# A helical minibinder against a Sphingomonas DUF2059 protein

This site on a DUF2059 domain-containing protein from Sphingomonas posed a problem of mixed chemistry. Its helices presented methionine, valine and alanine beside glutamate, arginine and lysine, so a binder had to cover nonpolar surface while accommodating charges of both signs.

Target sequence: MKFLCEALALLALAPGPVIETAPGIEASGTNQAAFNEALKMLDADDFDTQLIEQTDVIVEGMLALEIEQLRKQSDQPIPQKLVAVLSQALRDHARDTYKANLPTIRRQAAEIYAREFTVEELQRLREIAGDPAIAKQRAKGQKLNAQLMMLGVNVMRESEGELERKIEQVVVDYLKEEGLKANDKS

The starting binder, 64 residues with three helices: MSRETRRTVLSIINRGLEEEDTLPEGLRRAERDVYDYARDNGLSFSETFAEFDAVVNFLYRNLN

Co-folded model of the target and the binder:
Amino acid sequence: MKFLCEALALLALAPGPVIETAPGIEASGTNQAAFNEALKMLDADDFDTQLIEQTDVIVEGMLALEIEQLRKQSDQPIPQKLVAVLSQALRDHARDTYKANLPTIRRQAAEIYAREFTVEELQRLREIAGDPAIAKQRAKGQKLNAQLMMLGVNVMRESEGELERKIEQVVVDYLKEEGLKANDKS
Amino acid sequence: MSRETRRTVLSIINRGLEEEDTLPEGLRRAERDVYDYARDNGLSFSETFAEFDAVVNFLYRNLN
Repeated sequence: MKFLCEALALLALAPGPVIETAPGIEASGTNQAAFNEALKMLDADDFDTQLIEQTDVIVEGMLALEIEQLRKQSDQPIPQKLVAVLSQALRDHARDTYKANLPTIRRQAAEIYAREFTVEELQRLREIAGDPAIAKQRAKGQKLNAQLMMLGVNVMRESEGELERKIEQVVVDYLKEEGLKANDKS
Repeated sequence: MSRETRRTVLSIINRGLEEEDTLPEGLRRAERDVYDYARDNGLSFSETFAEFDAVVNFLYRNLN
């Protein structure tokens, strides 16, 4: 999923016509049964929704980096209304681009899966994608992943005071030892 | 930046993620709440948002 999302993000930024590959599917060794099963698997995995949600995360990550740079250049806060307008404009553009290209992107994704997986594997992936627990996990999306990552962030930030005190003591002890060596009379 | 400020910023991020339906909505709410926290307590915006930005960019960088 990660590599596919990154490749599809690049397609959203390429304004030219998509090279037609539909006739080449059958000529390129992709059998029709695997391609058809890949399409069913993508439907069961809610591919269209997943693609758009991933696009939002990519765009918001790019915006967050730009906002951080702007904050470093100014002592004044960035107006929250400006942030909201930028976020909405960038997400609307990316979503419109993906929606306009979605049939082509879905077909190309199915071609990739049909080359990498057998019909039996694709049928199994479709069954897994249809499991209600998996569907729920998928619907939680990147928010669940972020909450899990925050567990680590919270722990590390809570321990920083002790780490800082340990570093300070090590530095103090080192400087004391060097001062004693400098005063040594042998 | 004080440990209390860092802890409050992290609490605000956690709350935004818990209470909003999507990751971007959660982090945007957290951003607004960090602004209010800094303003209401007379804190440096650049210092307070440095923690917010570090965590948010860490999250986005490592998702996917």

All structures and binding outcomes here were computed predictions, with nothing measured. Each mutant was built on and compared with the best design so far, called the template.

## The central and flanking contacts of helices 2 and 3

The first mutant had glutamine in place of both Ala54 and Val55, and lysine in place of Val56. Val55 had packed against target Met150 and Val153, while Ala54 and Val56 only grazed target Arg157 and Ala64. Predicted affinity fell sharply, and no reliable pose emerged. Three larger, polar side chains may have suited this tight, partly nonpolar surface poorly.

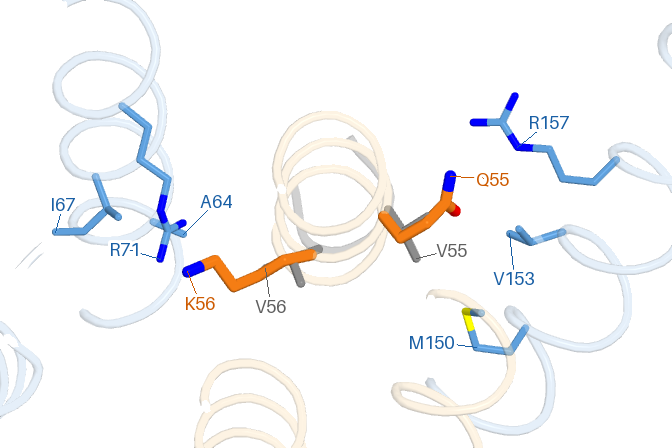
Gln55 and Lys56 near target Ala64, Met150 and Val153, with old side chains gray, new ones orange and target residues blue. Dashes in these pictures mark polar contacts in a single prediction; a bond that most other predictions lack is treated as absent in the text.

Next came phenylalanine in place of Leu23 and tyrosine in place of Leu59. Leu23 had touched target Val57, Gln142 and Lys143, and Leu59 had rested on target Ala146, Met149 and Met150. A large fall in predicted affinity followed, leaving the binding mode uncertain. Either ring might have crowded a space that fitted leucine.

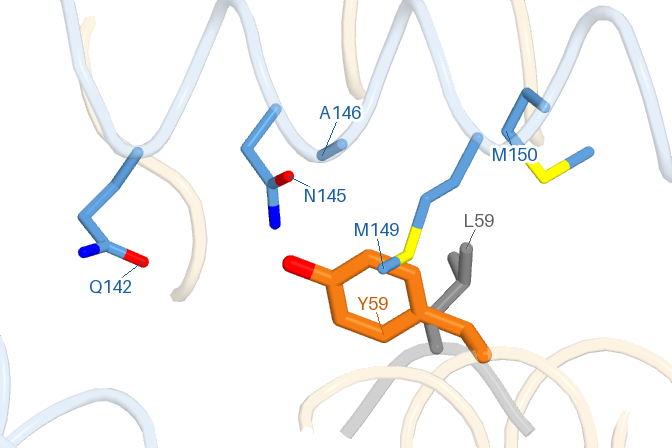
Tyrosine in place of Leu59, with target Ala146, Met149 and Met150.

Isoleucine was then tried in place of Tyr35, which lay against Pro77 in a target loop. Predicted affinity held about level, and the template stayed. Ile35 kept the proline contact and reached target Gln80, suggesting that this spot did not require a ring.

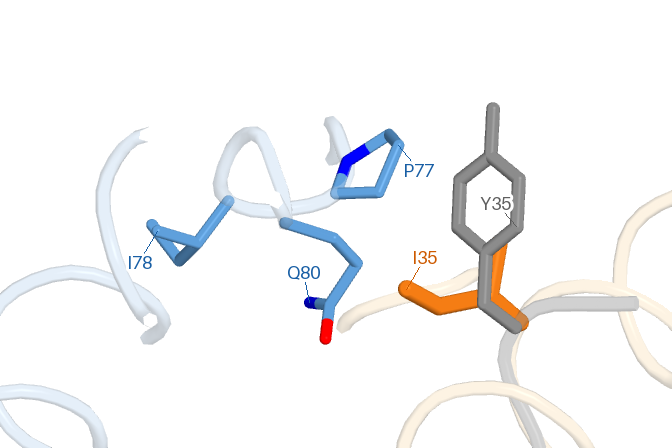
Isoleucine in place of Tyr35, beside target Pro77 and Gln80.

Another mutant combined lysine in place of Arg3, arginine in place of Tyr60 and glutamate in place of Arg61. Only Tyr60 had made steady contacts, spanning target Val57, Glu60, Gly61 and Ala64. Predicted affinity fell steeply, with no dependable placement of the binder. Losing a flat ring over those small residues was a plausible cause, though it was not tested alone.

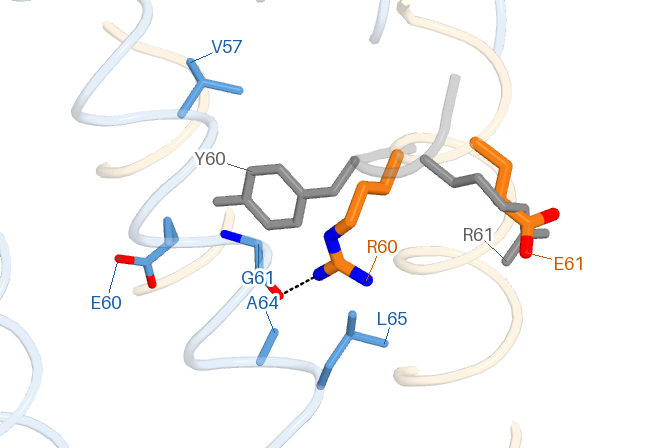
Arg60 and Glu61 with target Val57, Glu60, Gly61 and Ala64.

Serine in place of Leu23 came with asparagine in place of Glu51 and histidine in place of Asn57. Leu23 had supplied packing, Glu51 a salt bridge to target Arg157, and Asn57 contacts with target Ala64, Leu65 and Glu68, including hydrogen bonds. The predicted fall in affinity was large, and the pose was unresolved. Shrinking the leucine or removing the charge pair could each have contributed.

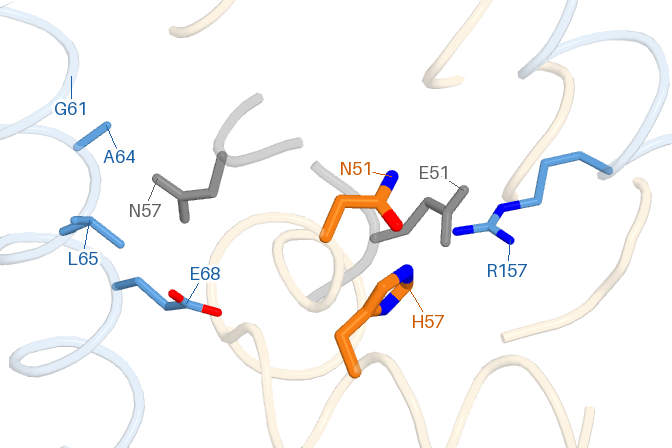
His57 and Asn51, laid onto the template's pose, with target Leu65, Glu68 and Arg157.

Arginine in place of Tyr60 returned, now with leucine in place of Arg28 and aspartate in place of Glu51. Arg28 had paired with target Glu60 and touched target Val83. Again predicted affinity fell heavily without a credible pose. Besides losing the ring, this mutant removed one salt-bridge partner and shortened another, so the cause remained ambiguous.

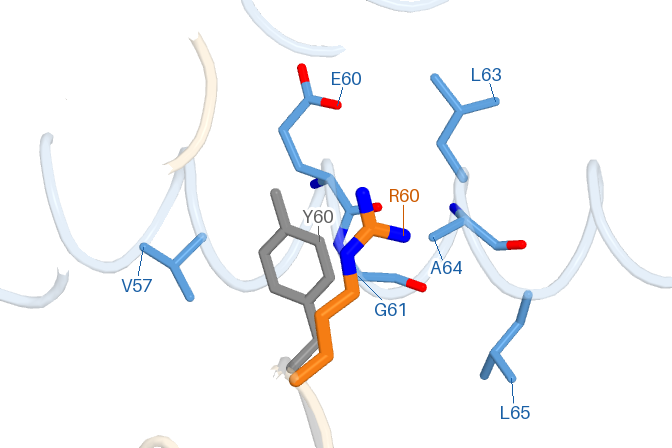
Arginine in place of Tyr60, laid onto the template's pose, near target Val57, Glu60 and Ala64.

## The starts of helices 1 and 2, and position 58

Tryptophan went in place of Arg6, which had formed a salt bridge with target Glu160. Predicted affinity rose, and this mutant became the template. Trp6 packed against target Arg157 and Glu158, while binder Asn14 traded a hydrogen bond to target Asn154 for contact with target Met150. Covering the carbon portions of long charged side chains was probably worth more than the original ion pair.

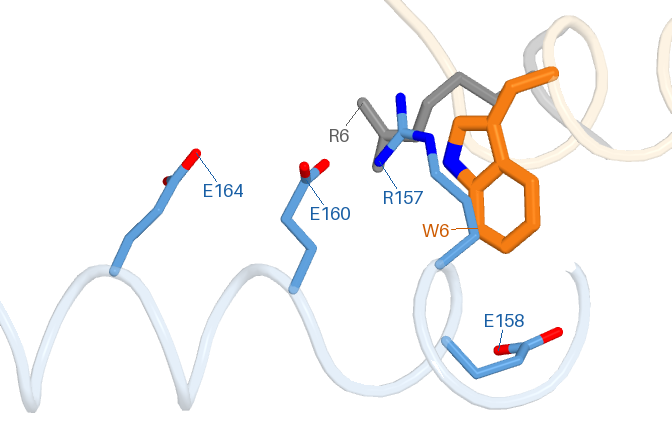
Tryptophan in place of Arg6, with target Arg157, Glu158 and Glu160.

Isoleucine in place of Pro24 was paired with tyrosine in place of Phe58. Pro24 had touched target Glu60, and Phe58 target Met149 and Val153. The pair raised predicted affinity, and both were carried forward. Ile24 reached target Asp56 as well as Glu60, while Tyr58 kept the same partners. The broader packing might explain the gain, but neither replacement was isolated.

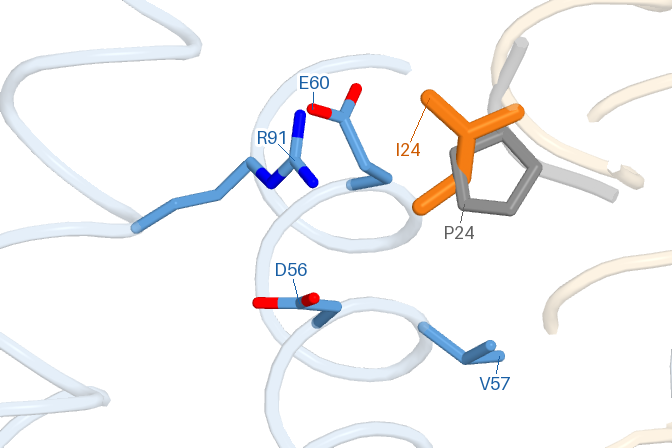
Isoleucine in place of Pro24, beside target Asp56 and Glu60.

## The charged contacts and their neighbors

Glutamine in place of Leu23 accompanied lysine in place of Arg28. The leucine now touched target Gln142 and Lys143, and the arginine still paired with target Glu60. Predicted affinity fell far below the template's, and no trustworthy complex formed. Lysine kept the charge, so arginine's reach, leucine's packing or both may have mattered.

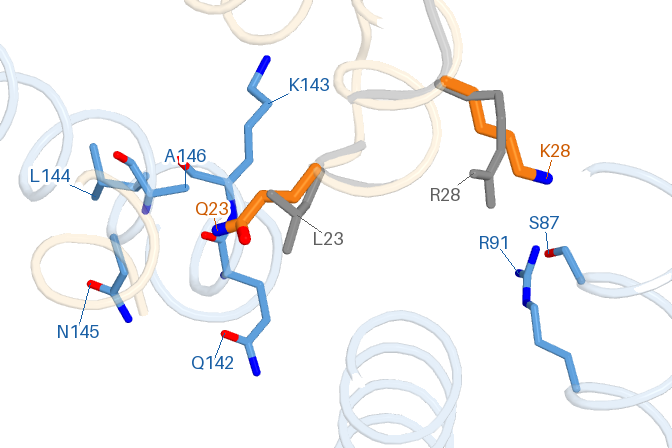
Lys28 and Gln23, laid onto the template's pose, with target Ser87, Arg91, Gln142 and Lys143.

The next mutant had glutamate in place of both Ile24 and Phe45, and leucine in place of Asn57. Ile24 had covered target Asp56 and Glu60, Phe45 had met target Asp75 and Pro77, and Asn57 had hydrogen-bonded to target Leu65 and Glu68. Predicted affinity fell markedly. Glu24 gained a salt bridge to target Arg91 but sat close to target Glu60, and Glu45 lost the backbone hydrogen bond to Asp75. Leu57 packed on target Ala64, Leu65 and Glu68. Adding acids near target acids was a likely liability.

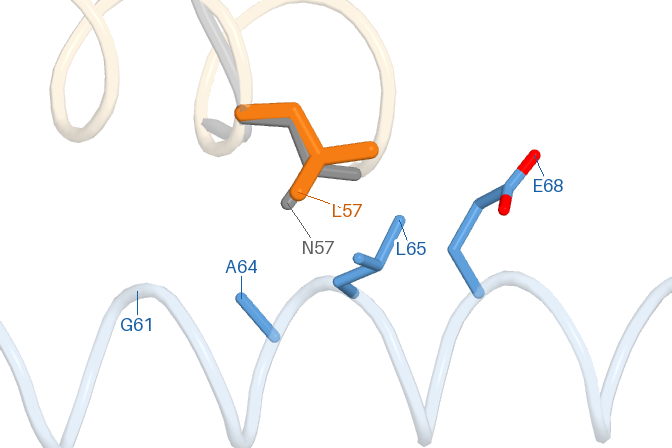
Leucine in place of Asn57, with target Ala64, Leu65 and Glu68.

Glutamine was put in place of Glu31 and arginine in place of Asp53. Both acids had formed salt bridges with target Arg71. The result was a steep fall in predicted affinity and an indeterminate pose. Arg71 had lost both counter-charges and presumably faced repulsion instead.

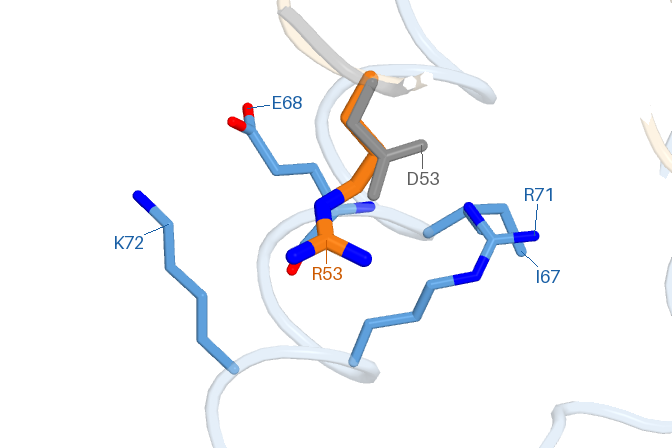
Arginine in place of Asp53, laid onto the template's pose, near target Glu68 and Arg71.

Tyrosine in place of both Glu31 and Phe52 was combined with methionine in place of Val55. Glu31 had paired with target Arg71, Phe52 had only brushed it, and Val55 had contacted target Met150 and Val153. Predicted affinity fell, though more moderately. Tyr31 touched target Gln80 and hydrogen-bonded to the backbone of target Ile78, Tyr52 made no lasting contact, and Met55 kept only Val153. The new contacts apparently did not repay the lost salt bridge and packing.

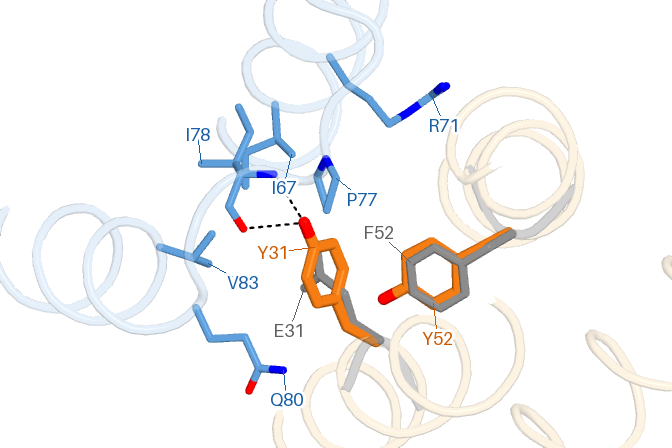
Tyr31 and Tyr52 with target Arg71, Ile78 and Gln80.

## The binder's contacts around target Ala64, Ala146 and Met149

Isoleucine in place of Asn57 came with tyrosine in place of Asn62. Asn57 had hydrogen-bonded to target Leu65 and Glu68, and Asn62 had packed on target Met149. Predicted affinity was essentially unchanged, so neither was adopted. Ile57 packed against target Ala64, Leu65 and Glu68, while Tyr62 only skimmed Met149. Nonpolar contact seemed able to stand in for the hydrogen bonds.

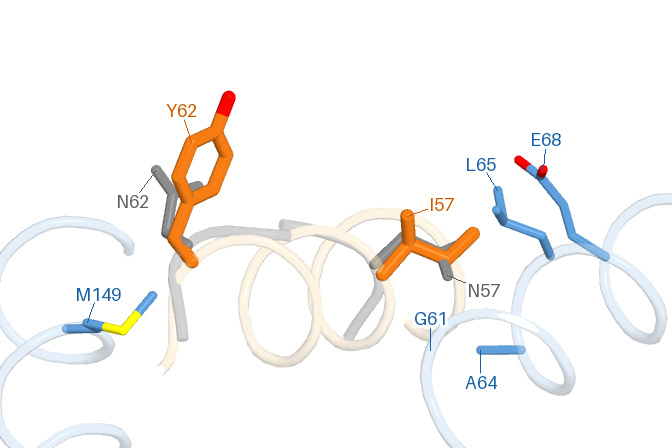
Ile57 and Tyr62 with target Ala64, Leu65, Glu68 and Met149.

Glutamate was tried in place of Leu17, which had packed on target Ala146 and Gln147 and made a backbone hydrogen bond to target Lys143. This one replacement brought a severe fall in predicted affinity and left no convincing pose. Burying a carboxylate against alanine was probably too costly.

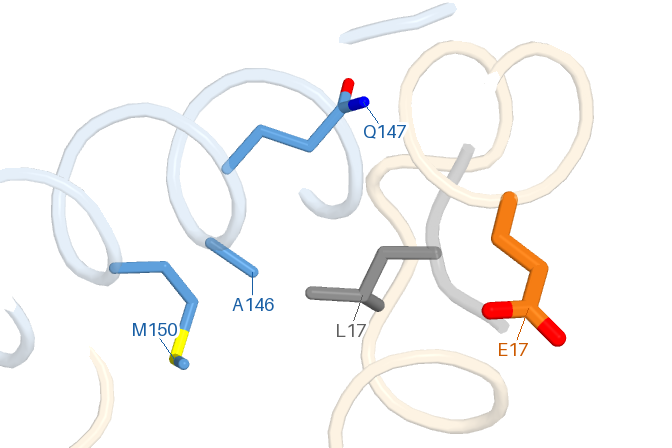
Glutamate in place of Leu17, laid onto the template's pose, with target Ala146, Gln147 and Met150.

Isoleucine in place of Asn57 and tyrosine in place of Asn62 were tried again, joined by valine in place of Leu63. That leucine, in the binder's tail, had touched target Asn145 and Met149. Predicted affinity rose, and all three entered the template. Val63 kept those contacts, added target Val57, Gln142 and Ala146, and made backbone hydrogen bonds to target Lys2 and Asn145. Binder Asn64 also reached target Gln54 and Val57. Since the other two replacements had been neutral together, valine accounted for the difference in this background, perhaps by letting the tail settle closer.

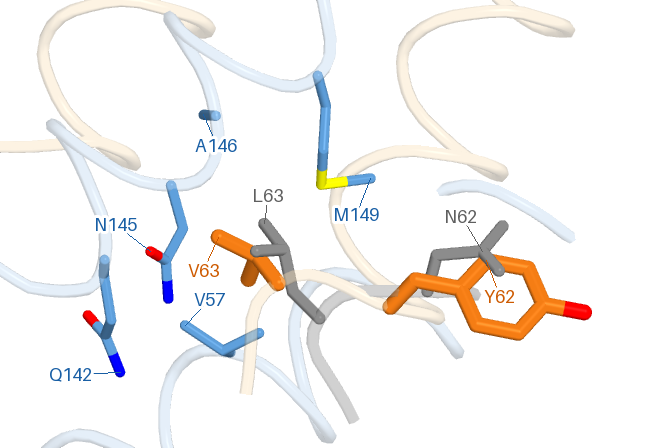
Val63 and Tyr62 with target Val57, Gln142, Asn145, Ala146 and Met149.

Phenylalanine was then put in place of Val56, which made only slight contact with target Ala64. Down went predicted affinity, by a wide margin. Phe56 packed on Ala64, but binder Asn64 lost its hydrogen bond to target Gln54 and its contact with target Val57. The extra bulk may have disturbed the seating of the helix and tail.

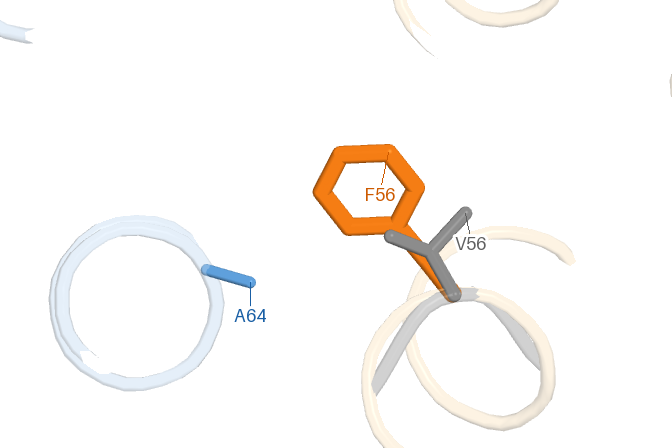
Phenylalanine in place of Val56, beside target Ala64.

## The whole interface

The best design carried Trp6, Ile24, Ile57, Tyr58, Tyr62 and Val63. Its predicted affinity was far above the starting binder's, and its interface was modelled with confidence.

Final sequence: MSRETWRTVLSIINRGLEEEDTLIEGLRRAERDVYDYARDNGLSFSETFAEFDAVVIYLYRYVN

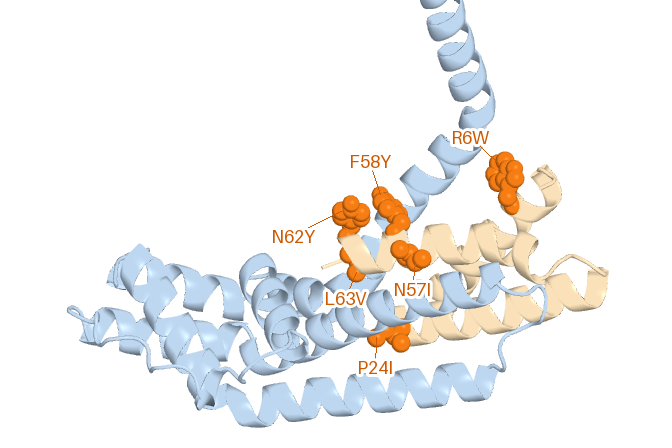
The final complex, with the target pale blue, the binder pale orange and side chains that differ from the start as orange spheres.

The predictions favored nonpolar cover for target Ala146, Met149, Met150 and Val153, supplied by binder Leu17, Val55, Leu59 and an aromatic ring at 58. On the neighboring target helix, they favored keeping binder Tyr60 over Val57 and Gly61. The clearest gains came from tryptophan at binder position 6 and, alongside Ile57 and Tyr62, a compact valine at 63. Positions 35 and 57 appeared more tolerant.

Around this core, the favored designs kept binder Glu31 and Asp53 against target Arg71, binder Arg28 against target Glu60, and binder Glu51 against target Arg157. They also kept Leu23, although these residues and Tyr60 were only ever replaced in combination. The predictions argued against an acid at binder position 17 and a bulky ring at 56, and less certainly against acids at 24 and 45 or a positive charge facing target Arg71.